Side-chain replacements in a nanobody against a DUF7660 protein

The target is a DUF7660 domain-containing protein from Pseudomonadota: MSVDDPRIVDLDVLLETVHDESTFIDFVDALAADFALEKELEDGKPVPYSAGLLGWENGTIDNFLGASARWGETGVFADKQNPWRRCAHILYAGKWYE

The starting nanobody, numbered sequentially along its chain, is: EVQLVESGGGLVQPGGSLRLSCAASIFNFSHSPMSWVRQAPGKGLEWVAVILGGGTLTDYVDSVKGRFTISRDNAKKSLYLQMNSLRAEDTAVYYCARKPGPGSKHGGGSVVRGQGTLVTVSS

The two are predicted to dock like this:
């Protein structure tokens, strides 16, 4: 369940590859797979902290989308030259922001 | 329970430098975005910088860009803030936080943070 599981994708690295629609879609797919993997690795067991094993803080659609929107309002990781990567950052924050 | 411990604050003159440290020895640190937030006297929390789990993705509030550098050492479960070219307006209690702190209009009311370390910039 550590960082050594070969199924874990380094989402930070993948995010840096985002530059067009295709690479954005690849990132969205990877983000969804990351959530599913966390649930599989936890095997339904609660964790003692707010974040799961792979760092997910938000486990419902409304909390995820709400967190993404609130992060987007901050302007953090703004990128006028690469709006696809900007959008990927916004969605990624849905994983860990509140 | 003490899960985040800040250190390295102090009194410095304008133009000076300080390096803040945060010991975070309680959870899966390498998967957790971390931030520095600060609270100036009589003001709310202000987000300063964020670093994502891999350590290469960082961003800063505009007022500190080019002067402050956030970094992390995942093996040591440590977070750092190098502060250069300090100004009087940087005076605040600085906190490390497991999640990015308030920088949105909603604030960070549920931010998990340490006890803070005081930075005073005064001539």
């Amino acid at each position: 369940m550590s960082v050594d599981d070969p199924r874990i994708v380094d989402l930070d690295v993948l995010l840096e590859t985002v530059h067009d629609e295709s690479t954005f879609i690849d990132f969205v797919d990877a983000l969804a797979a990351d959530f599913a993997l966390e649930k599989e690795l936890e095997d339904g067991k609660p964790v003692p902290y707010s974040a799961g094993l792979l760092g997910w803080e938000n486990g419902t659609i409304d909390n995820f989308l709400g967190a993404s929107a609130r992060w987007g309002e901050t302007g953090v990781f703004a990128d006028k030259q690469n709006p696809w990567r900007r959008c990927a950052h916004i969605l990624y924050a849905g994983k860990w922001y509140e | 329970e003490v899960q985040l411990v800040e250190s390295g604050g102090g009194l410095v003159q304008p133009g000076g430098s300080l390096r803040l440290s945060c010991a975070a020895s309680i959870f899966n640190f390498s998967h957790s975005p971390m931030s520095w937030v600060r609270q100036a006297p009589g003001k709310g929390l202000e987000w300063v910088a964020v670093i994502l789990g891999g350590g290469t993705l960082t961003d800063y509030v505009d007022s500190v860009k080019g002067r402050f550098t956030i970094s992390r050492d995942n093996a040591k479960k440590s977070l750092y803030l190098q502060m250069n070219s300090l100004r009087a307006e940087d005076t605040a209690v600085y906190y490390c936080a497991r999640k990015p702190g308030p920088g949105s209009k909603h604030g960070g009311g549920s931010v998990v943070r340490g006890q803070g370390t005081l930075v005073t910039v005064s001539s």

Every structure and binding effect here is computed rather than measured.

Problem. With the starting nanobody as the template, will the target be bound less tightly after H31V+P33Y?

Solution. Yes, far less tightly, by prediction. In the template's CDR1, H31 rests against target L54 and P33 against target W96. Valine shortens one side chain and tyrosine greatly enlarges the other, so either could spoil the fit. The mutant cannot be placed reliably on the target, which leaves the cause open.

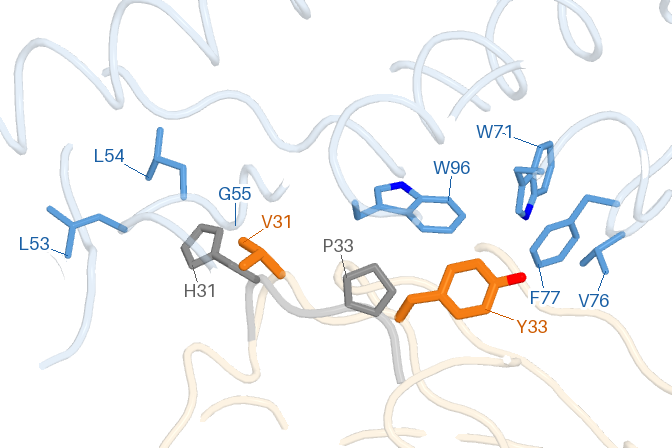
H31V+P33Y near target L54 and W96, with old side chains gray, new ones orange and target residues blue. Each close-up shows one of several predicted models, with close polar atoms joined by dashes; only those that persist from model to model count as bonds in the text.

Problem. Is the K99G mutant a stronger binder than the template?

Solution. No, it is predicted to be weaker. K99 in CDR3 forms salt bridges with target E57 and E98, whereas glycine keeps no lasting contact. Binder P102 gains a backbone hydrogen bond to target Y97, but binder K105 loses its salt bridge to target E73. The lost charge pairs probably outweigh the gain.

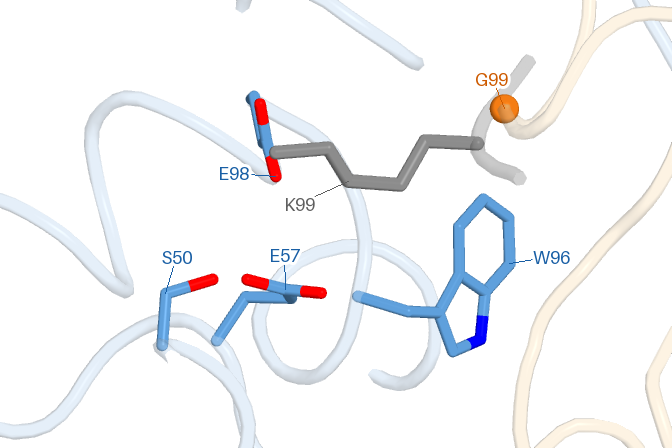
K99G beside target E57 and E98.

Problem. Does G54L+D59N leave the nanobody binding better or worse than the template?

Solution. Far worse, in the computation. In CDR2, the backbone of G54 hydrogen-bonds to target D12, while D59 lies against target V76 and F77 and hydrogen-bonds to the F77 backbone. Leucine adds bulk and asparagine removes a charge, but without a trustworthy model of the mutant complex we cannot blame either one.

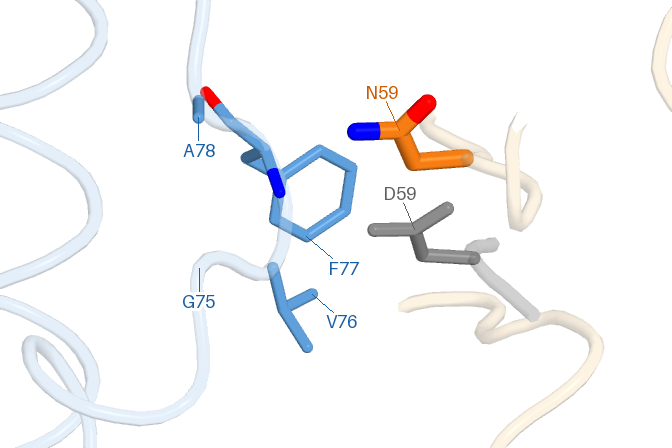
The D59N replacement beside target V76 and F77.

Problem. Imagine a nanobody that differs from the template only by D59L+H106Y. How would its affinity compare?

Solution. Its predicted affinity is much lower. Leucine cannot make the side-chain hydrogen bond that D59 offers the backbone of target F77, and tyrosine puts a larger ring where H106, in CDR3, meets target R70. No dependable binding arrangement emerges. Both mutants that replace D59 fare badly, which suggests that it matters, though neither changes it alone.

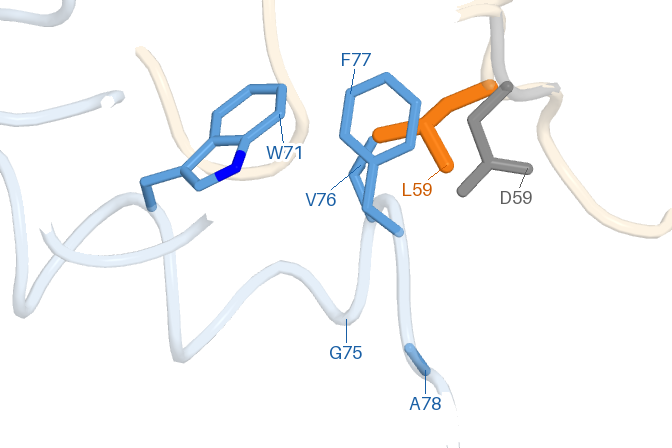
D59L, laid onto the template's pose, near target V76 and F77.

Problem. Does the H31W mutant bind the target less well than the template?

Solution. Yes, it is expected to bind less well. Tryptophan keeps the histidine's contact with target L54 and extends to target G55, while binder H106 now reaches target E73. These added contacts do not explain the decline, and they remind us that touching more of the target need not help.

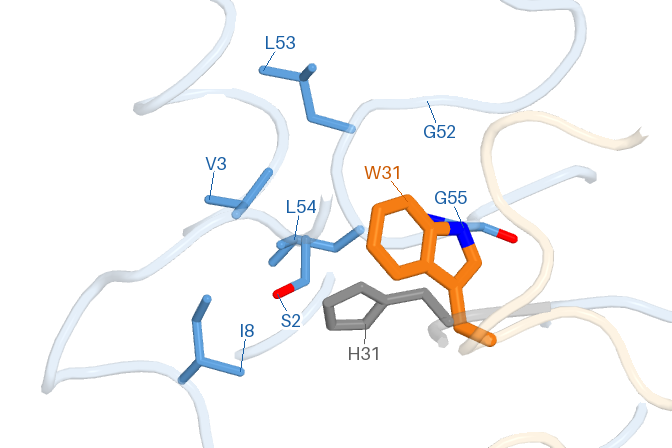
H31W near target L53, L54 and G55.

Problem. Will the target be held less tightly after H106R?

Solution. No, more tightly, according to the prediction. Histidine lies against target R70. Arginine keeps that contact and also engages target E73 through packing, a salt bridge and a backbone hydrogen bond. A long, positive side chain plausibly suits this acidic spot on a target helix. Nearby, binder P102 gains a backbone hydrogen bond to target Y97, and binder S104 meets target E73. This mutant becomes the template.

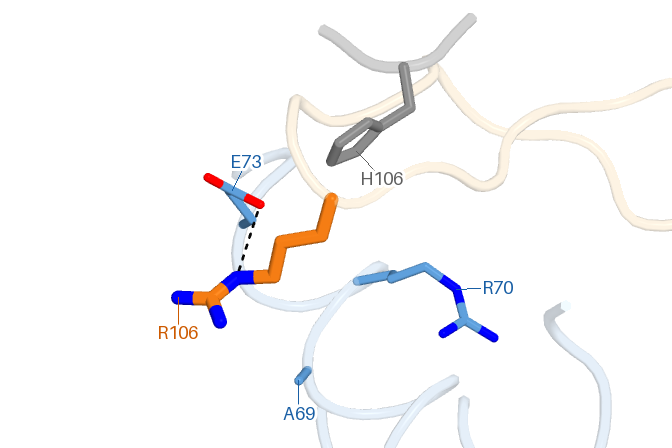
H106R near target R70 and E73, with the old binder laid onto the new pose.

Problem. Is the G54S mutant a stronger binder than this new template?

Solution. No, the two are predicted to be about equivalent. Serine keeps the backbone hydrogen bond to target D12 and adds packing and a side-chain hydrogen bond there. Elsewhere, binder K99 loses its packing and salt bridge with target E57, so gain and loss may cancel. The template keeps G54.

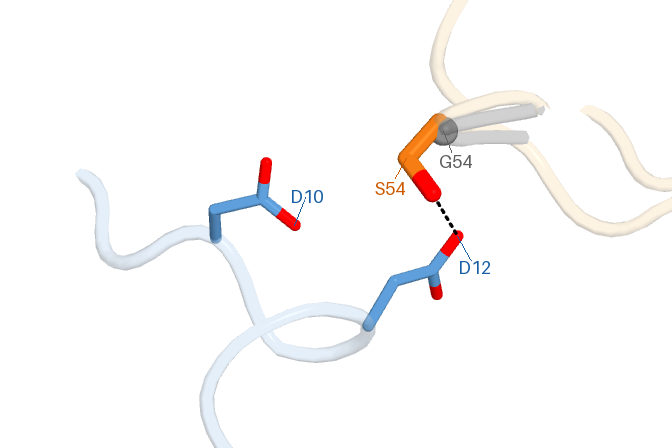
G54S beside target D10 and D12.

Problem. Does P100K leave binding better or worse than the template's?

Solution. Neither; computed binding looks about equal. P100 in CDR3 has no persistent contact in this template, and lysine only grazes target W71, Y97 and E98. Binder R106 picks up target A69, while binder F27 leaves target Y49 and binder R98 loses its hydrogen bond to target S50. The new charge apparently finds no firm partner, and proline stays.

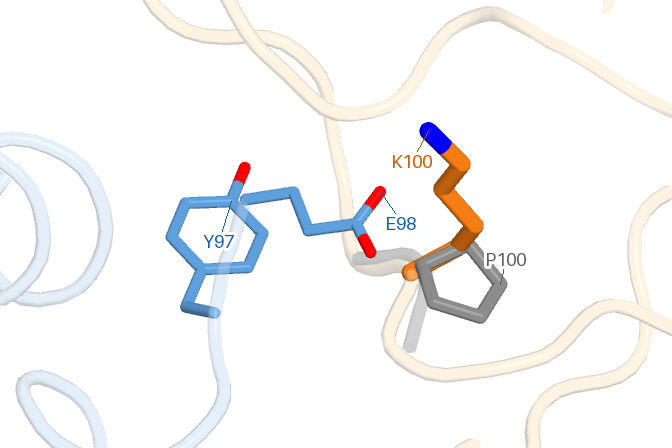
P100K near target Y97 and E98.

Problem. Suppose the only difference from the template is G53P+G54S. How would the affinity compare?

Solution. The predicted affinity is higher. In CDR2, S54 again adds packing and a hydrogen bond at target D12, while P53 merely brushes target D12, as glycine did, and now target Y92. Binder K99 parts from target E57, and binder H31 loses a hydrogen bond to the backbone of target L54. Since G54S alone is neutral, the gain seems to need proline, which may stiffen the loop in a useful shape, with or without the serine's help. Both replacements enter the template.

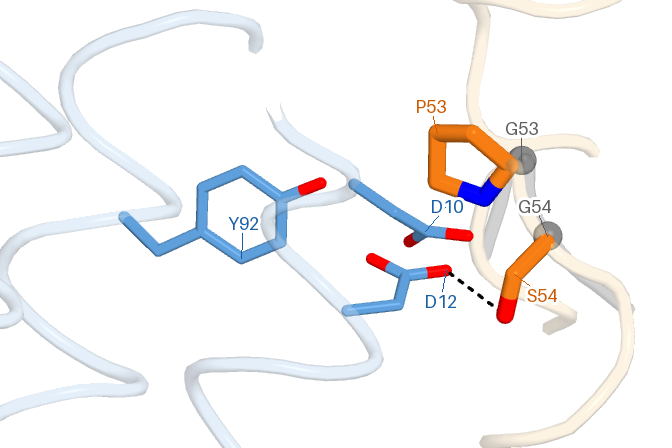
G53P+G54S near target D10, D12 and Y92.

Problem. Made on the present template, does the K99G mutant bind less well?

Solution. No, it is predicted to bind better. Here K99 has no salt bridges and only skims target E98, so there is little to lose. Glycine makes no stable contact itself, but binder P100 and G107 gain backbone hydrogen bonds to target W71 and Y97 respectively, and binder P53 takes over from L52 against target W96. Removing a nearly idle lysine may let CDR3 settle, whereas the same replacement in the starting nanobody removes working charge pairs. K99G joins the template.

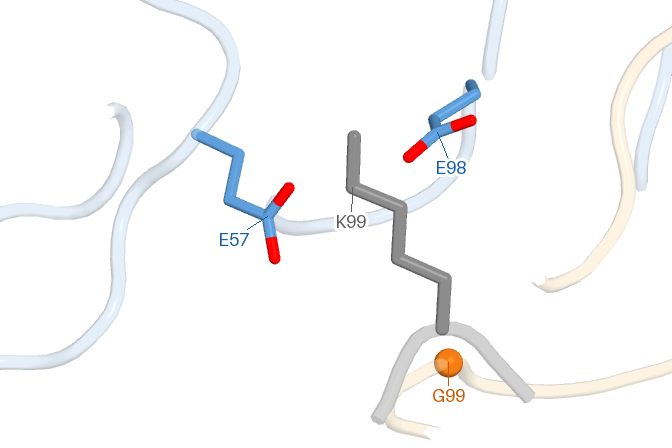
K99G with target E57 and E98.

Problem. Will the target be bound less tightly after G108A?

Solution. No, about equally tightly in the model. G108 in CDR3 hardly reaches target Y97 and E98, and alanine finds no regular partner. Binder G107 and G109 lose their backbone hydrogen bonds to target Y97, binder S104 settles against that tyrosine, and binder R106 nears the like charge of target R70. The loop seems to rearrange without net benefit, so G108 stays.

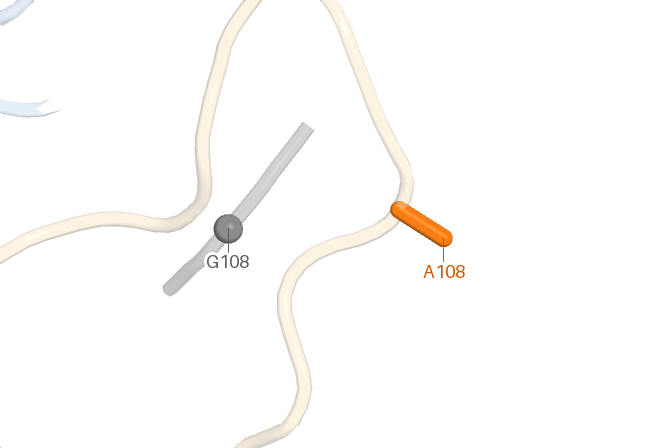
G108A, with the old binder laid onto the new pose and no target residue close enough to draw.

Problem. Is the T56H+R106H mutant a stronger binder than the template?

Solution. No, it is computed to be weaker. T56 in CDR2 hydrogen-bonds to target E16, which histidine scarcely reaches. At binder position 106, histidine still meets target R70 but trades the salt bridge with target E73 for a hydrogen bond. Binder L52 also displaces P53 at target W96, and binder P100 loses its backbone bond to target W71. The result agrees with the earlier preference for arginine, though the share due to T56H is unknown.

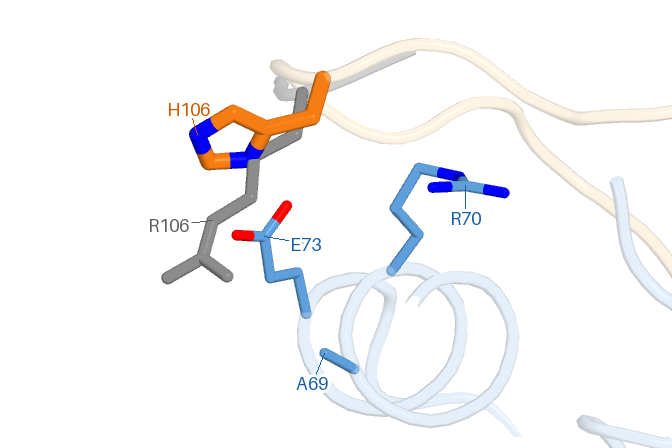
The R106H replacement beside target A69, R70 and E73.

Problem. Does T58I leave the nanobody binding better or worse?

Solution. Worse than the template, by prediction. Threonine and isoleucine at this CDR2 position both make only glancing contact with target F77, so the contacts offer no explanation.

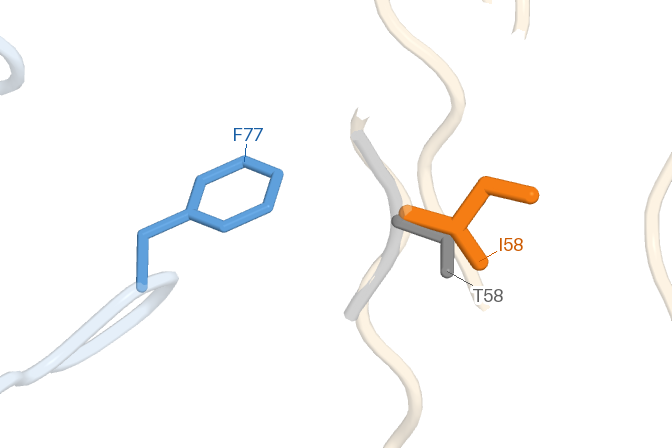
T58I near target F77.

Problem. Picture the template with only L52I+P100A changed. How would its affinity compare?

Solution. The expected affinity is far lower. In CDR2, L52 sits against target F77 and Y92; isoleucine keeps F77 but exchanges Y92 for target D12. Binder P53 shifts from target W96 to D12, and binder L57 leaves target D12 and E16. In this template, P100 nestles among target W71, W96 and Y97, with a backbone hydrogen bond to W71, and alanine holds none of these. Lost packing against aromatic rings is a likely cause, but we cannot separate the two replacements.

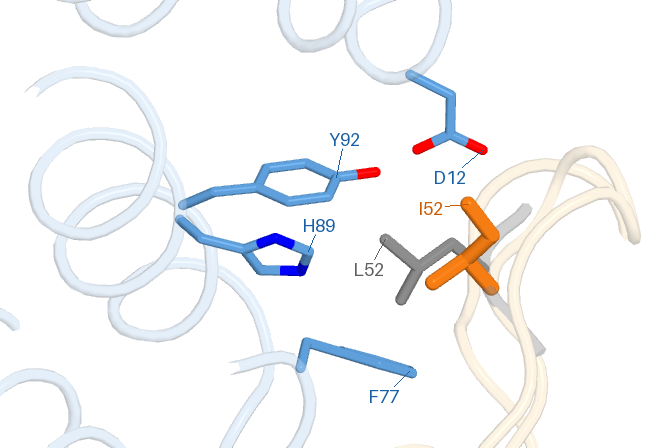
The L52I replacement among target D12, F77, H89 and Y92.

Problem. Does the F27Y mutant bind less well than the template?

Solution. Yes, less well, as modelled. F27 in CDR1 lies against target loop residues P48, Y49 and L53. Tyrosine gains a hydrogen bond to the backbone of target A51 but loses P48. Perhaps that bond does not repay the lost packing and the cost of taking a hydroxyl out of water.

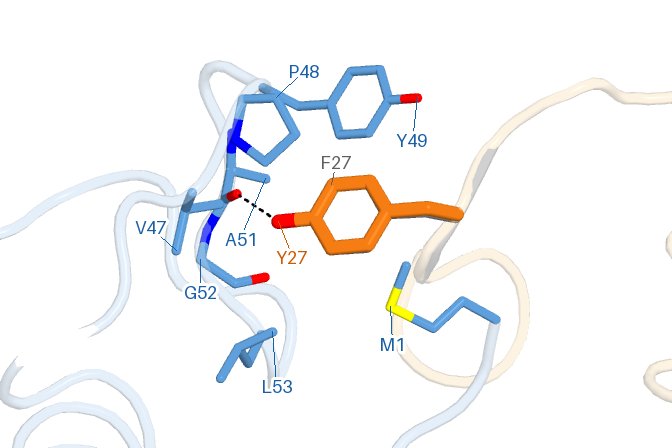
F27Y near target P48, Y49, A51 and L53.

Problem. Will the target be held less tightly after S104Y?

Solution. No, the predicted hold is about the same. Both residues at this CDR3 position bond to target Y97 through the backbone, which may explain the tolerance. Tyrosine gives up the serine's contact with target R70, binder R106 loses packing against target R70 and E73, and binder G107 loses its bond to target Y97. In return, binder R98 hydrogen-bonds to target S50. The template keeps S104.

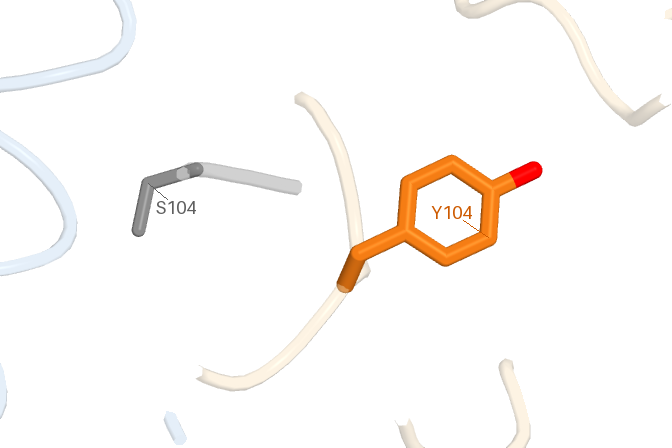
S104Y, with the old binder laid onto the new pose and no target residue within drawing range.

Problem. Is the S32N+T58P mutant a stronger binder than the template?

Solution. No, it is predicted to be far weaker. S32 in CDR1 only brushes target W96, as T58 in CDR2 does target F77, and the mutant yields no reliable complex to inspect. Proline might distort the backbone, or asparagine might crowd its neighbours, but such light contacts do not settle the question.

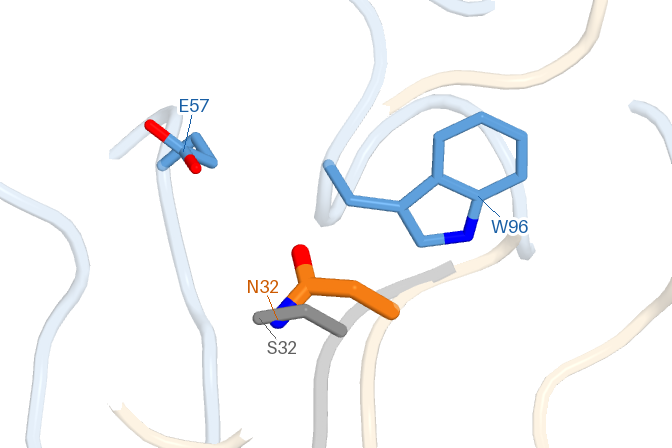
The S32N replacement near target E57 and W96.

The best design of the series carries G53P+G54S+K99G+H106R. It has a confidently modelled interface and is predicted to bind far better than the starting nanobody: EVQLVESGGGLVQPGGSLRLSCAASIFNFSHSPMSWVRQAPGKGLEWVAVILPSGTLTDYVDSVKGRFTISRDNAKKSLYLQMNSLRAEDTAVYYCARGPGPGSKRGGGSVVRGQGTLVTVSS

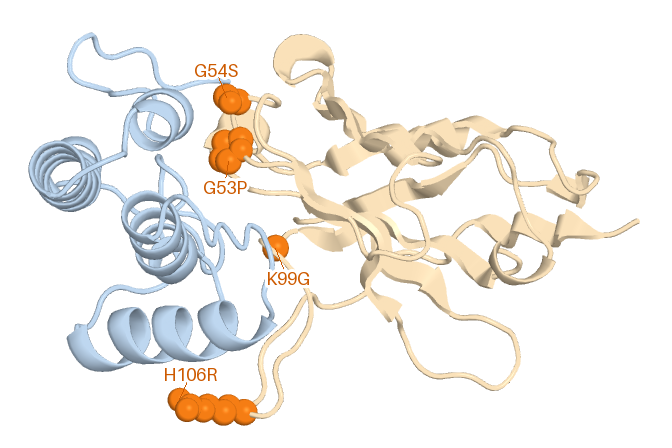
The whole final complex, with the target pale blue, the binder pale orange and side chains that differ from the start as orange spheres.

What, then, does this target want from a binder? The predictions favor closely fitted nonpolar side chains against its aromatic residues: binder F27 at target Y49, L52 at target F77 and Y92, P33 and P53 at target W96, and, in the final design, P100 among target W71, W96 and Y97.

Around that packing, they favor polar partners for the acidic residues on the target's helices. The clearest case is binder R106 at target E73. Binder S54 serves target D12, with a gain seen only alongside P53, and binder T56 serves target E16. Binder D59, bonded to the backbone of target F77, also looks worth keeping, although neither it nor T56 is tested alone. In CDR3, whose backbone bonds to target Y97, position 99 is better as lysine while it makes salt bridges and as glycine once they are gone.

The predictions argue against H31W, F27Y and T58I, and strongly against the pairs H31V+P33Y, G54L+D59N, D59L+H106Y, L52I+P100A and S32N+T58P. Extra bulk or an extra hydrogen bond does not by itself improve predicted binding, so each side chain has to be judged in the template that carries it.